The target is a pyridoxamine 5'-phosphate oxidase N-terminal domain-containing protein.

Target sequence: MDKITDDVKKVLEKIQWGSVATASKDGVPNVSPKGSFRIVDEQTIRFADIFSEHTRKNLMENPRVAIDIVDAETASGYQLKGTATLADSGPEFEAAKEELAGMGFPSPKNLVTVTVTEVYSMKPEGG

Starting nanobody, numbered sequentially rather than by an antibody scheme: DVQLVESGGGLVQAGGSLRLSCAASGFTFSTYDMYWGRQAPGKGREWVSGIYIVVGYLAYASSVKGRFTISRDNAKNTLYLQMNNLKPEDTALYYCAKRRYGGNWLENFLENLYWGQGTQVTVSS

Computed backbone of the complex, before any changes:
């Protein structure tokens, strides 16, 4: 299983935002931006789902997720693939809710925890 | 080098209006979320408003909601704060800010901001 390396962490810290792809049980795709990523460990990344209706709906029936983080200044980035679990209560959820409120955001629908299995480097080599 | 230069402060009577500007340079302005904060005499710095570009979200502290409006002009690399119906308690040094590199934005949010030098707003009764 691939690891979330220091290079992935550096990109995420720089860009602050990434795209999260999910799909319904029948494979209908959805992509939405998220900006609350936290790397928990070498194989675990977490984000808060605040505004998207389709991200939650999809993840309730299909736990597969892909995350795309790209640094436009270097034209490079990473795709992380894995499976997600959802939380809407508990100490980690409440901590995220409080931090988001301090930034002026409403309560998240879920704190989404992704177990990463694949990490791909994306570079604009030759296009 | 990153520079954030605030202007537009001054003395105004309660109920009046001011428009603050923040000229930004040294980074790609259009790709960063931007914020306003303030520091009243003898108090700590507090967050006032934020503009979150990717989700198109404008946020305000409860004490200013409905009176202040954050906006930006990416062509001029300028952030704005329109302040209406000003109150004496709005008297503070007002700063614009951006996220530093290297921070997790769900942790230590205020500590991970790069702040300008500020512009003074004084609201008389």
């Amino acid at each position: 299983m691939d690891k979330i390396t220091d290079d992935v962490k550096k990109v995420l810290e720089k860009i602050q935002w990434g795209s999260v792809a999910t799909a319904s049980k029948d494979g209908v795709p959805n992509v939405s931006p998220k900006g609350s990523f936290r790397i928990v460990d070498e194989q675990t990344i977490r984000f808060a789902d605040i505004f998207s209706e389709h991200t939650r709906k999809n993840l309730m029936e299909n736990p597969r997720v892909a995350i795309d983080i790209v640094d436009a200044e270097t034209a490079s980035g990473y795709q992380l693939k894995g499976t997600a679990t959802l939380a809407d209560s508990g100490p980690e959820f409440e901590a995220a809710k409080e931090e988001l409120a301090g930034m002026g955001f409403p309560s998240p629908k879920n704190l989404v925890t992704v177990t990463v299995t694949e990490v791909y480097s994306m570079k604009p080599e030759g296009g | 080098d990153v520079q954030l230069v605030e202007s537009g402060g001054g003395l105004v009577q309660a109920g009046g209006s001011l428009r603050l500007s923040c000229a930004a340079s040294g980074f790609t302005f259009s790709t960063y979320d931007m914020y306003w904060g303030r520091q009243a005499p003898g108090k700590g710095r507090e967050w006032v408003s934020g503009i979150y570009i990717v989700v198109g979200y404008l946020a305000y502290a409860s004490s200013v909601k409905g009176r202040f409006t954050i906006s930006r002009d990416n062509a001029k690399n300028t952030l704005y704060l329109q302040m209406n119906n000003l109150k004496p308690e709005d008297t503070a040094l007002y700063y614009c800010a951006k996220r530093r590199y290297g921070g997790n934005w769900l942790e230590n949010f205020l500590e991970n901001l790069y702040w300008g030098q500020g512009t003074q707003v004084t609201v008389s009764s």

Nothing here is measured: the structures and the binding effects are all computational predictions.

Leucine in place of Val54, in the binder's CDR2, makes predicted binding essentially no different. Both side chains rest against the target's Trp17 and Pro33, so the extra carbon seems to buy nothing. Valine stays.

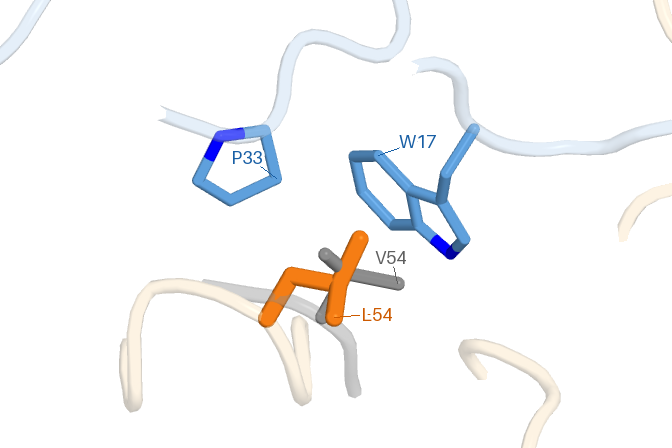
Leucine (orange) in place of Val54 (gray), with the target's Trp17 and Pro33 in blue. The close-ups each come from a single predicted structure, whose polar contacts are dashed; the text follows the consensus of the predictions, so the two can differ.

Asparagine in place of Tyr57, compared with the parent sequence, produces far looser predicted binding. This CDR2 tyrosine lies against target Phe51 and Phe105 and hydrogen-bonds to the backbone of target Gly104. The mutant has no reliable pose, plausibly because a short amide cannot cover that aromatic patch.

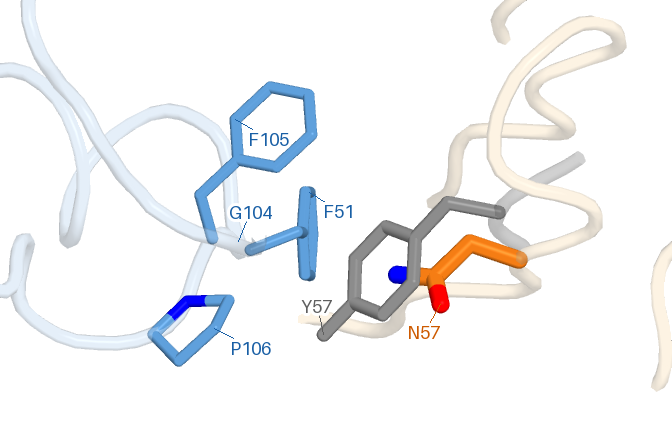
Asparagine in place of Tyr57, with target Phe51, Gly104, Phe105 and Pro106.

Consider glutamate in place of Asp33, in CDR1, which tends to worsen modelled binding. The aspartate has no consistent partner on the target and the mutant's placement is uncertain, so the contacts don't explain the loss.

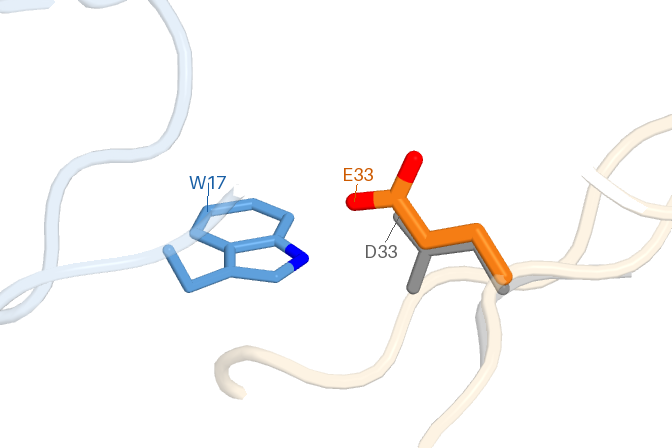
Glutamate in place of Asp33, overlaid on the parent's pose beside target Trp17.

I'd call aspartate in place of Gly102 a predicted loser for binding. This CDR3 glycine only grazes target Glu13, and the mutant cannot be placed with confidence. Charge repulsion or a need for glycine's flexible backbone could be responsible.

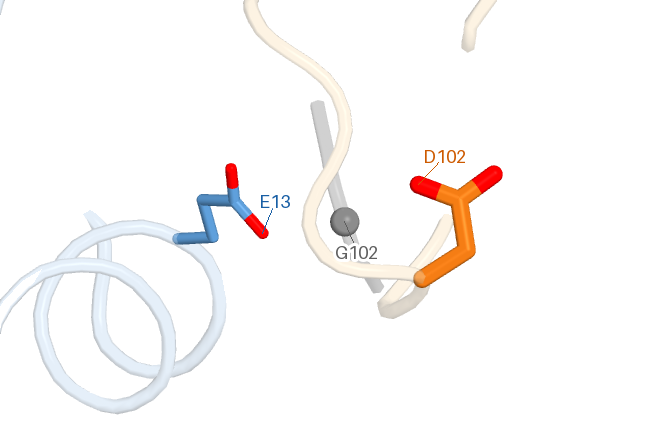
Aspartate in place of Gly102, overlaid on the parent's pose beside target Glu13.

For phenylalanine in place of both Tyr57 and Trp105, plus tyrosine in place of Leu106, the prediction is about the same affinity. Binder Phe57 still meets target Phe105 but loses the hydrogen bond, hinting that the ring matters more than the hydroxyl. Binder residue 105 leaves target Gly35 and Ser36 to skim Phe37, while residue 106 trades target Ser36 and Leu100 for Arg38. None of these mutations is kept.

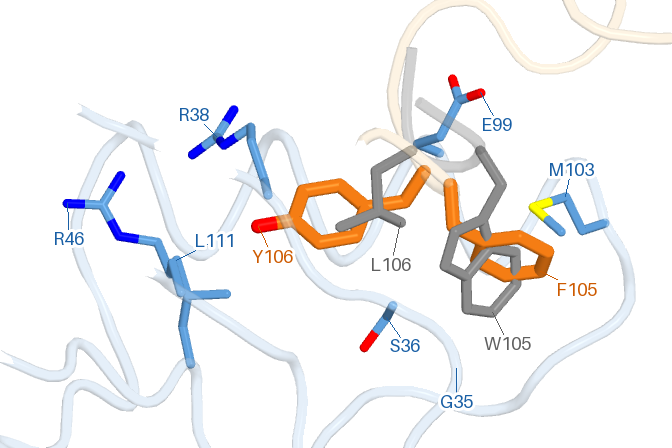
Phenylalanine in place of Trp105 and tyrosine in place of Leu106, near target Gly35, Ser36 and Arg38.

Phenylalanine in place of Asp33, aspartate in place of Asn104 and histidine in place of Trp105 together make computed binding weaker. In the parent sequence, Trp105 covers target Gly35 and Ser36, and Asn104 brushes target Phe37 and Arg38. The mutant has no dependable pose, and I can't single out one mutation.

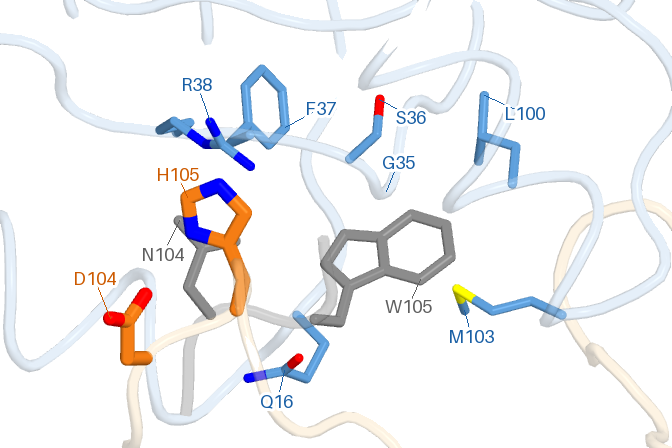
Histidine in place of Trp105 and aspartate in place of Asn104, overlaid on the parent's pose near target Gly35 through Arg38.

Valine in place of Tyr52, set against the parent sequence, gives looser predicted binding. The CDR2 tyrosine contacts target Met103 and Phe105 and hydrogen-bonds to the Met103 backbone. Valine has neither the reach nor the hydroxyl, which may be why no clear pose emerges.

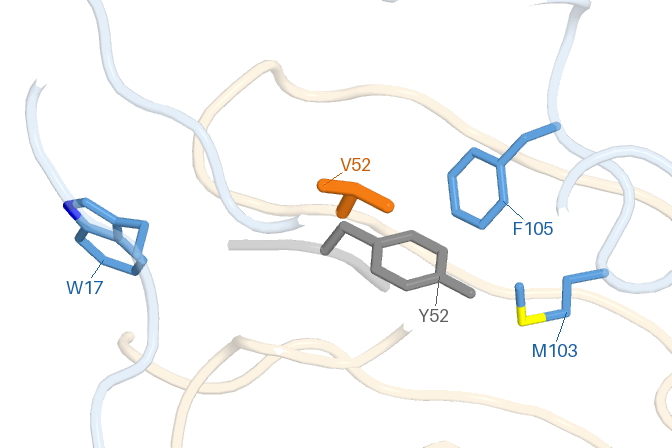
Valine in place of Tyr52, with target Trp17, Met103 and Phe105.

Take leucine in place of Thr31, which tends to improve predicted binding. The threonine makes no lasting contact, whereas leucine just reaches from CDR1 to target Ala72 and Glu73. Binder Asp33, Asn104 and Trp105 also pick up target Gln16, Arg38 and Leu100, respectively, so the benefit may lie in how the whole binder sits. Leu31 joins the parent sequence.

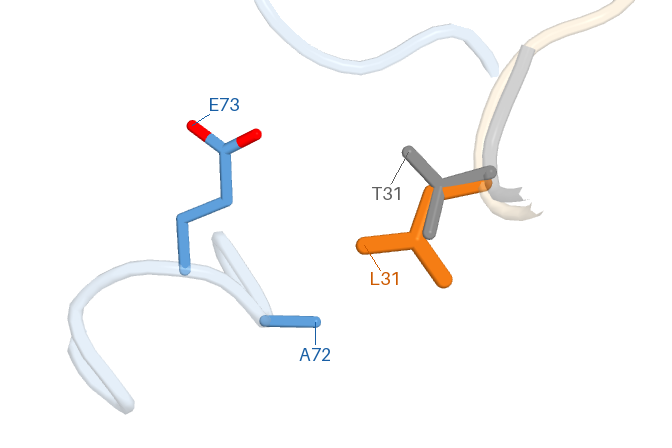
Leucine in place of Thr31, with target Ala72 and Glu73.

I'd rate glycine in place of Val54 a winner for modelled binding. Its own contact with target Trp17 and Pro33 fades, but binder Asp33 shifts from target Gln16 to Trp17, and binder Tyr57 gains target Pro106. Removing the side chain may let neighboring residues settle closer. Gly54 is carried forward.

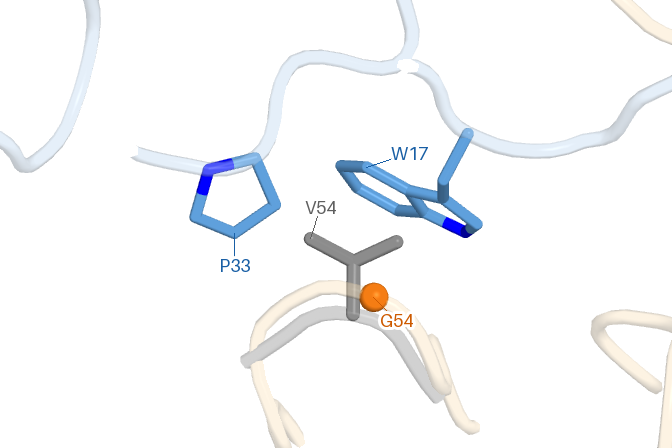
Glycine in place of Val54, with target Trp17 and Pro33.

With phenylalanine in place of Leu106, the expected outcome is no real change in affinity. Leucine touches target Ser36, Glu99 and Leu100, while phenylalanine touches Arg38 and Glu99 and hydrogen-bonds to the latter through its own backbone. It looks like an even trade, and the parent sequence is unchanged.

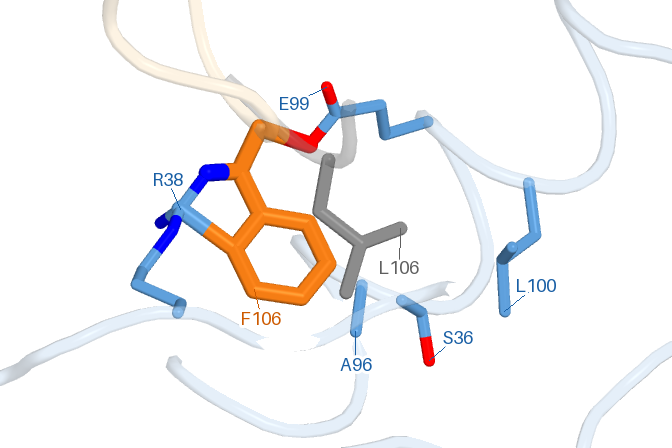
Phenylalanine in place of Leu106, with target Ser36, Arg38, Ala96, Glu99 and Leu100.

Serine in place of Gly103, isoleucine in place of Asn104 and phenylalanine in place of Leu106 make predicted binding stronger. Where glycine had no stable contact, Ser103 pairs its backbone with those of target Leu12, Ile15 and Phe37, and its hydroxyl bonds to the Leu12 and Ile15 backbones. Ile104 replaces a glancing contact with packing against target Leu12, Glu13 and Ile39, a largely hydrophobic site. Phe106 lies on target Ser36, Ala96 and Glu99, and binder Trp105 gains a backbone hydrogen bond to target Phe37 while losing some packing. Phe106 alone was neutral, so I suspect the other two, though neither is isolated. All three are kept.

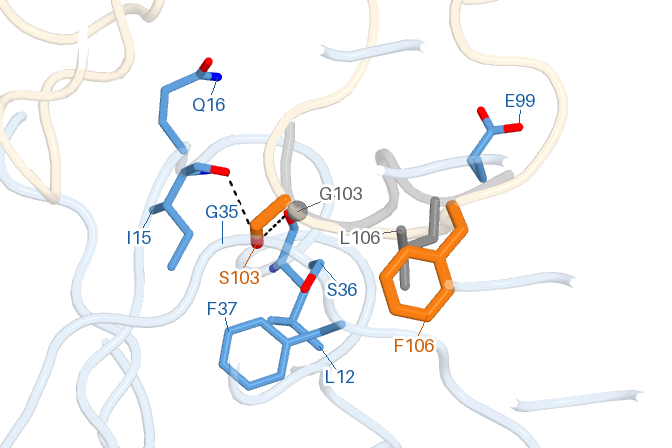
Serine in place of Gly103 and phenylalanine in place of Leu106, near target Leu12, Ile15, Ser36, Phe37 and Glu99.

Glutamine in place of Gly54, compared with the updated parent sequence, produces much looser computed binding. It presses on target Trp17 and Pro33, which glycine hardly reaches, while binder Thr28 loses its hydrogen bond to target Glu73 and binder Ser103 its backbone pairing with target Leu12. Since leucine and valine were equivalent here, size alone is an unlikely explanation. A polar amide may also sit poorly against these rings.

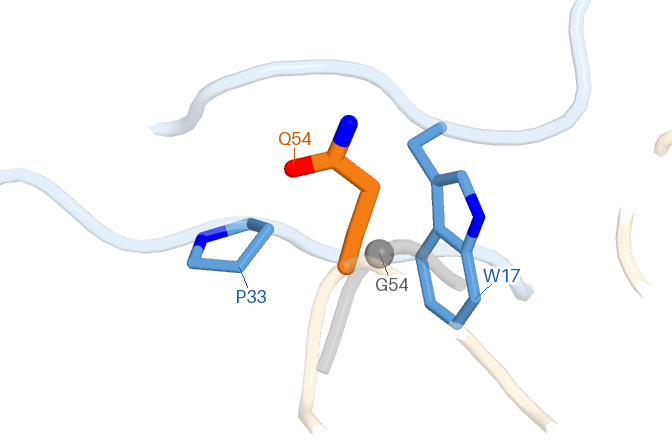
Glutamine in place of Gly54, with target Trp17 and Pro33.

Consider glycine in place of Leu31, which is expected to worsen binding. Leucine by now rests on target Ala72 and Glu73, whereas glycine merely brushes target Gln16. Binder Ser103 also loses hydrogen bonds to target Leu12 and Ile15, suggesting that the CDR1 contact helps seat CDR3.

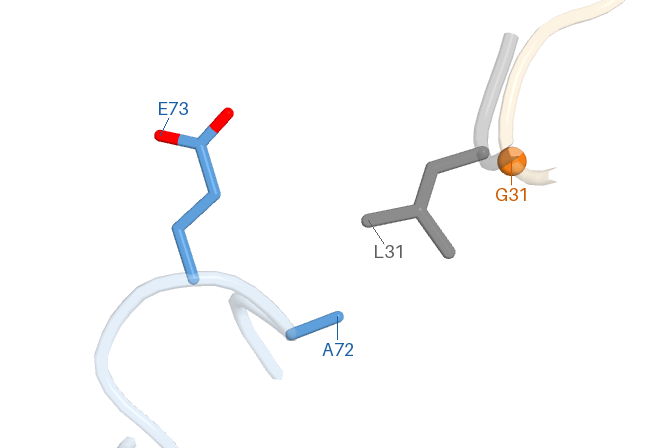
Glycine in place of Leu31, with target Ala72 and Glu73.

I'd call the mutant with isoleucine in place of Val55, leucine in place of Arg99 and phenylalanine in place of Asn108 a predicted loser. Ile55 adds target Pro33 to valine's contacts with Trp17 and Phe51. Leu99 drops a faint contact with target Met103, and Phe108 one with target Glu99. Binder Trp105 also loses its backbone bond to target Phe37, but which mutation does the damage is unclear.

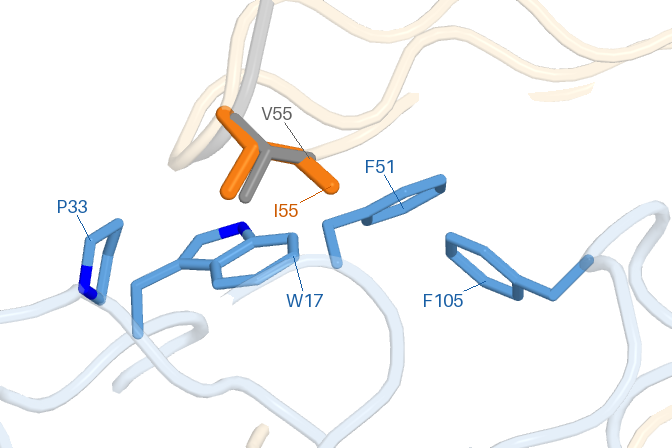
Isoleucine in place of Val55, with target Trp17, Pro33, Phe51 and Phe105.

For arginine in place of Ile53, in CDR2, the predicted outcome is a large loss of affinity. Isoleucine scarcely meets target Trp17, while arginine lies against it and hydrogen-bonds to the backbone of target Ile15. However, binder Tyr32 and Asp33 lose contacts with target Gln16, and binder Tyr101 slips from target Glu13 to Lys14. The long, charged side chain probably wins its contacts at its neighbors' expense.

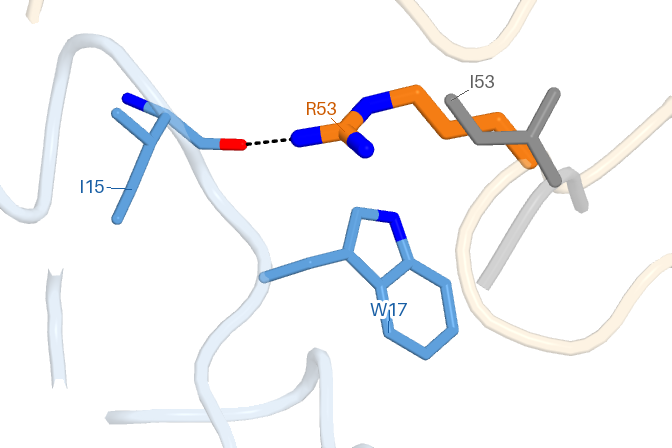
Arginine in place of Ile53, with target Ile15 and Trp17.

Glycine in place of both Leu31 and Ile104, with arginine in place of Tyr32, makes modelled binding weaker. Arg32 preserves the contact with target Gln16, but Gly31 gives up target Ala72 and Glu73, and Gly104 vacates target Leu12, Glu13 and Ile39. Gly31 is unfavorable by itself, so the cost of the other mutations is uncertain.

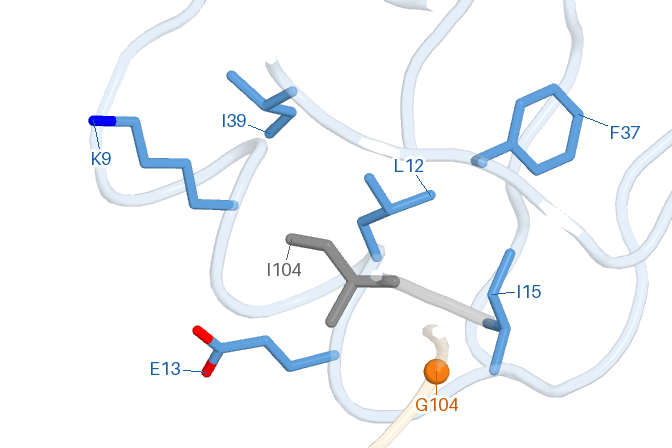
Glycine in place of Ile104, near target Leu12, Glu13 and Ile39.

Lysine in place of Thr28, leucine in place of Phe106 and histidine in place of Phe109 produce looser predicted binding than the parent sequence. Lys28 touches target Glu73 but loses threonine's hydrogen bond and forms no salt bridge. Leu106 swaps target Ala96 and Glu99 for Leu100. His109 leaves target Met103 and bonds through its backbone to target Glu99. Lost hydrophobic packing may contribute, though the effects can't be separated.

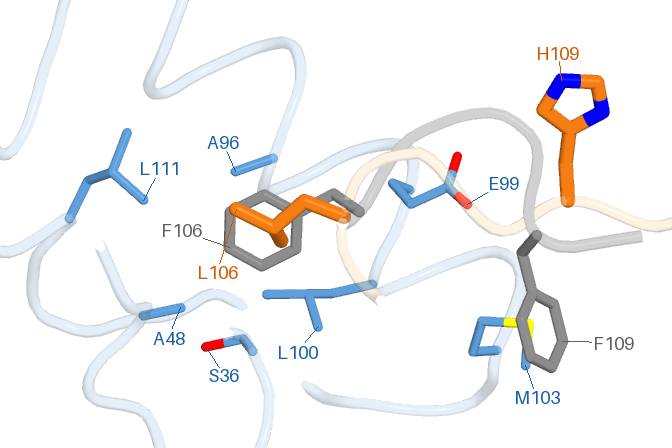
Leucine in place of Phe106 and histidine in place of Phe109, near target Ser36, Ala96, Glu99, Leu100 and Met103.

The best design overall carries Leu31, Gly54, Ser103, Ile104 and Phe106. It has a confidently modelled interface and is predicted to bind far better than the start.

Final sequence: DVQLVESGGGLVQAGGSLRLSCAASGFTFSLYDMYWGRQAPGKGREWVSGIYIGVGYLAYASSVKGRFTISRDNAKNTLYLQMNNLKPEDTALYYCAKRRYGSIWFENFLENLYWGQGTQVTVSS

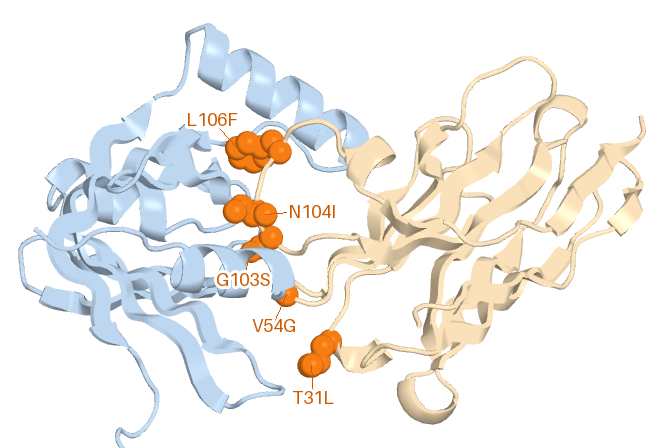
The final complex, with the target pale blue, the binder pale orange and side chains that differ from the start as orange spheres.

For this target, the predictions favor aromatic binder residues over the hydrophobic patch formed by its Phe51, Met103 and Phe105. That means tyrosine at 52, a ring at 57 and probably phenylalanine at 109, supported by framework Trp47. In CDR3 they favor glycine at 102, followed by a small hydrogen-bonding serine at 103 and a hydrophobic isoleucine at 104, a combination that lays the loop along the target's backbone at Leu12, Glu13, Ile15 and Phe37. Binder position 106 accepts leucine or phenylalanine, and binder Glu107 supplies a salt bridge to target Arg38. Elsewhere in the binder, they prefer leucine at 31, reaching target Ala72 and Glu73, and glycine at 54, leaving room beside target Trp17.

The predictions argue against long polar side chains at binder positions 53 and 54, short replacements for the rings at 52 and 57, glutamate at 33 and aspartate at 102. They also warn against adding a local contact at the cost of those that CDR1 and CDR3 already make.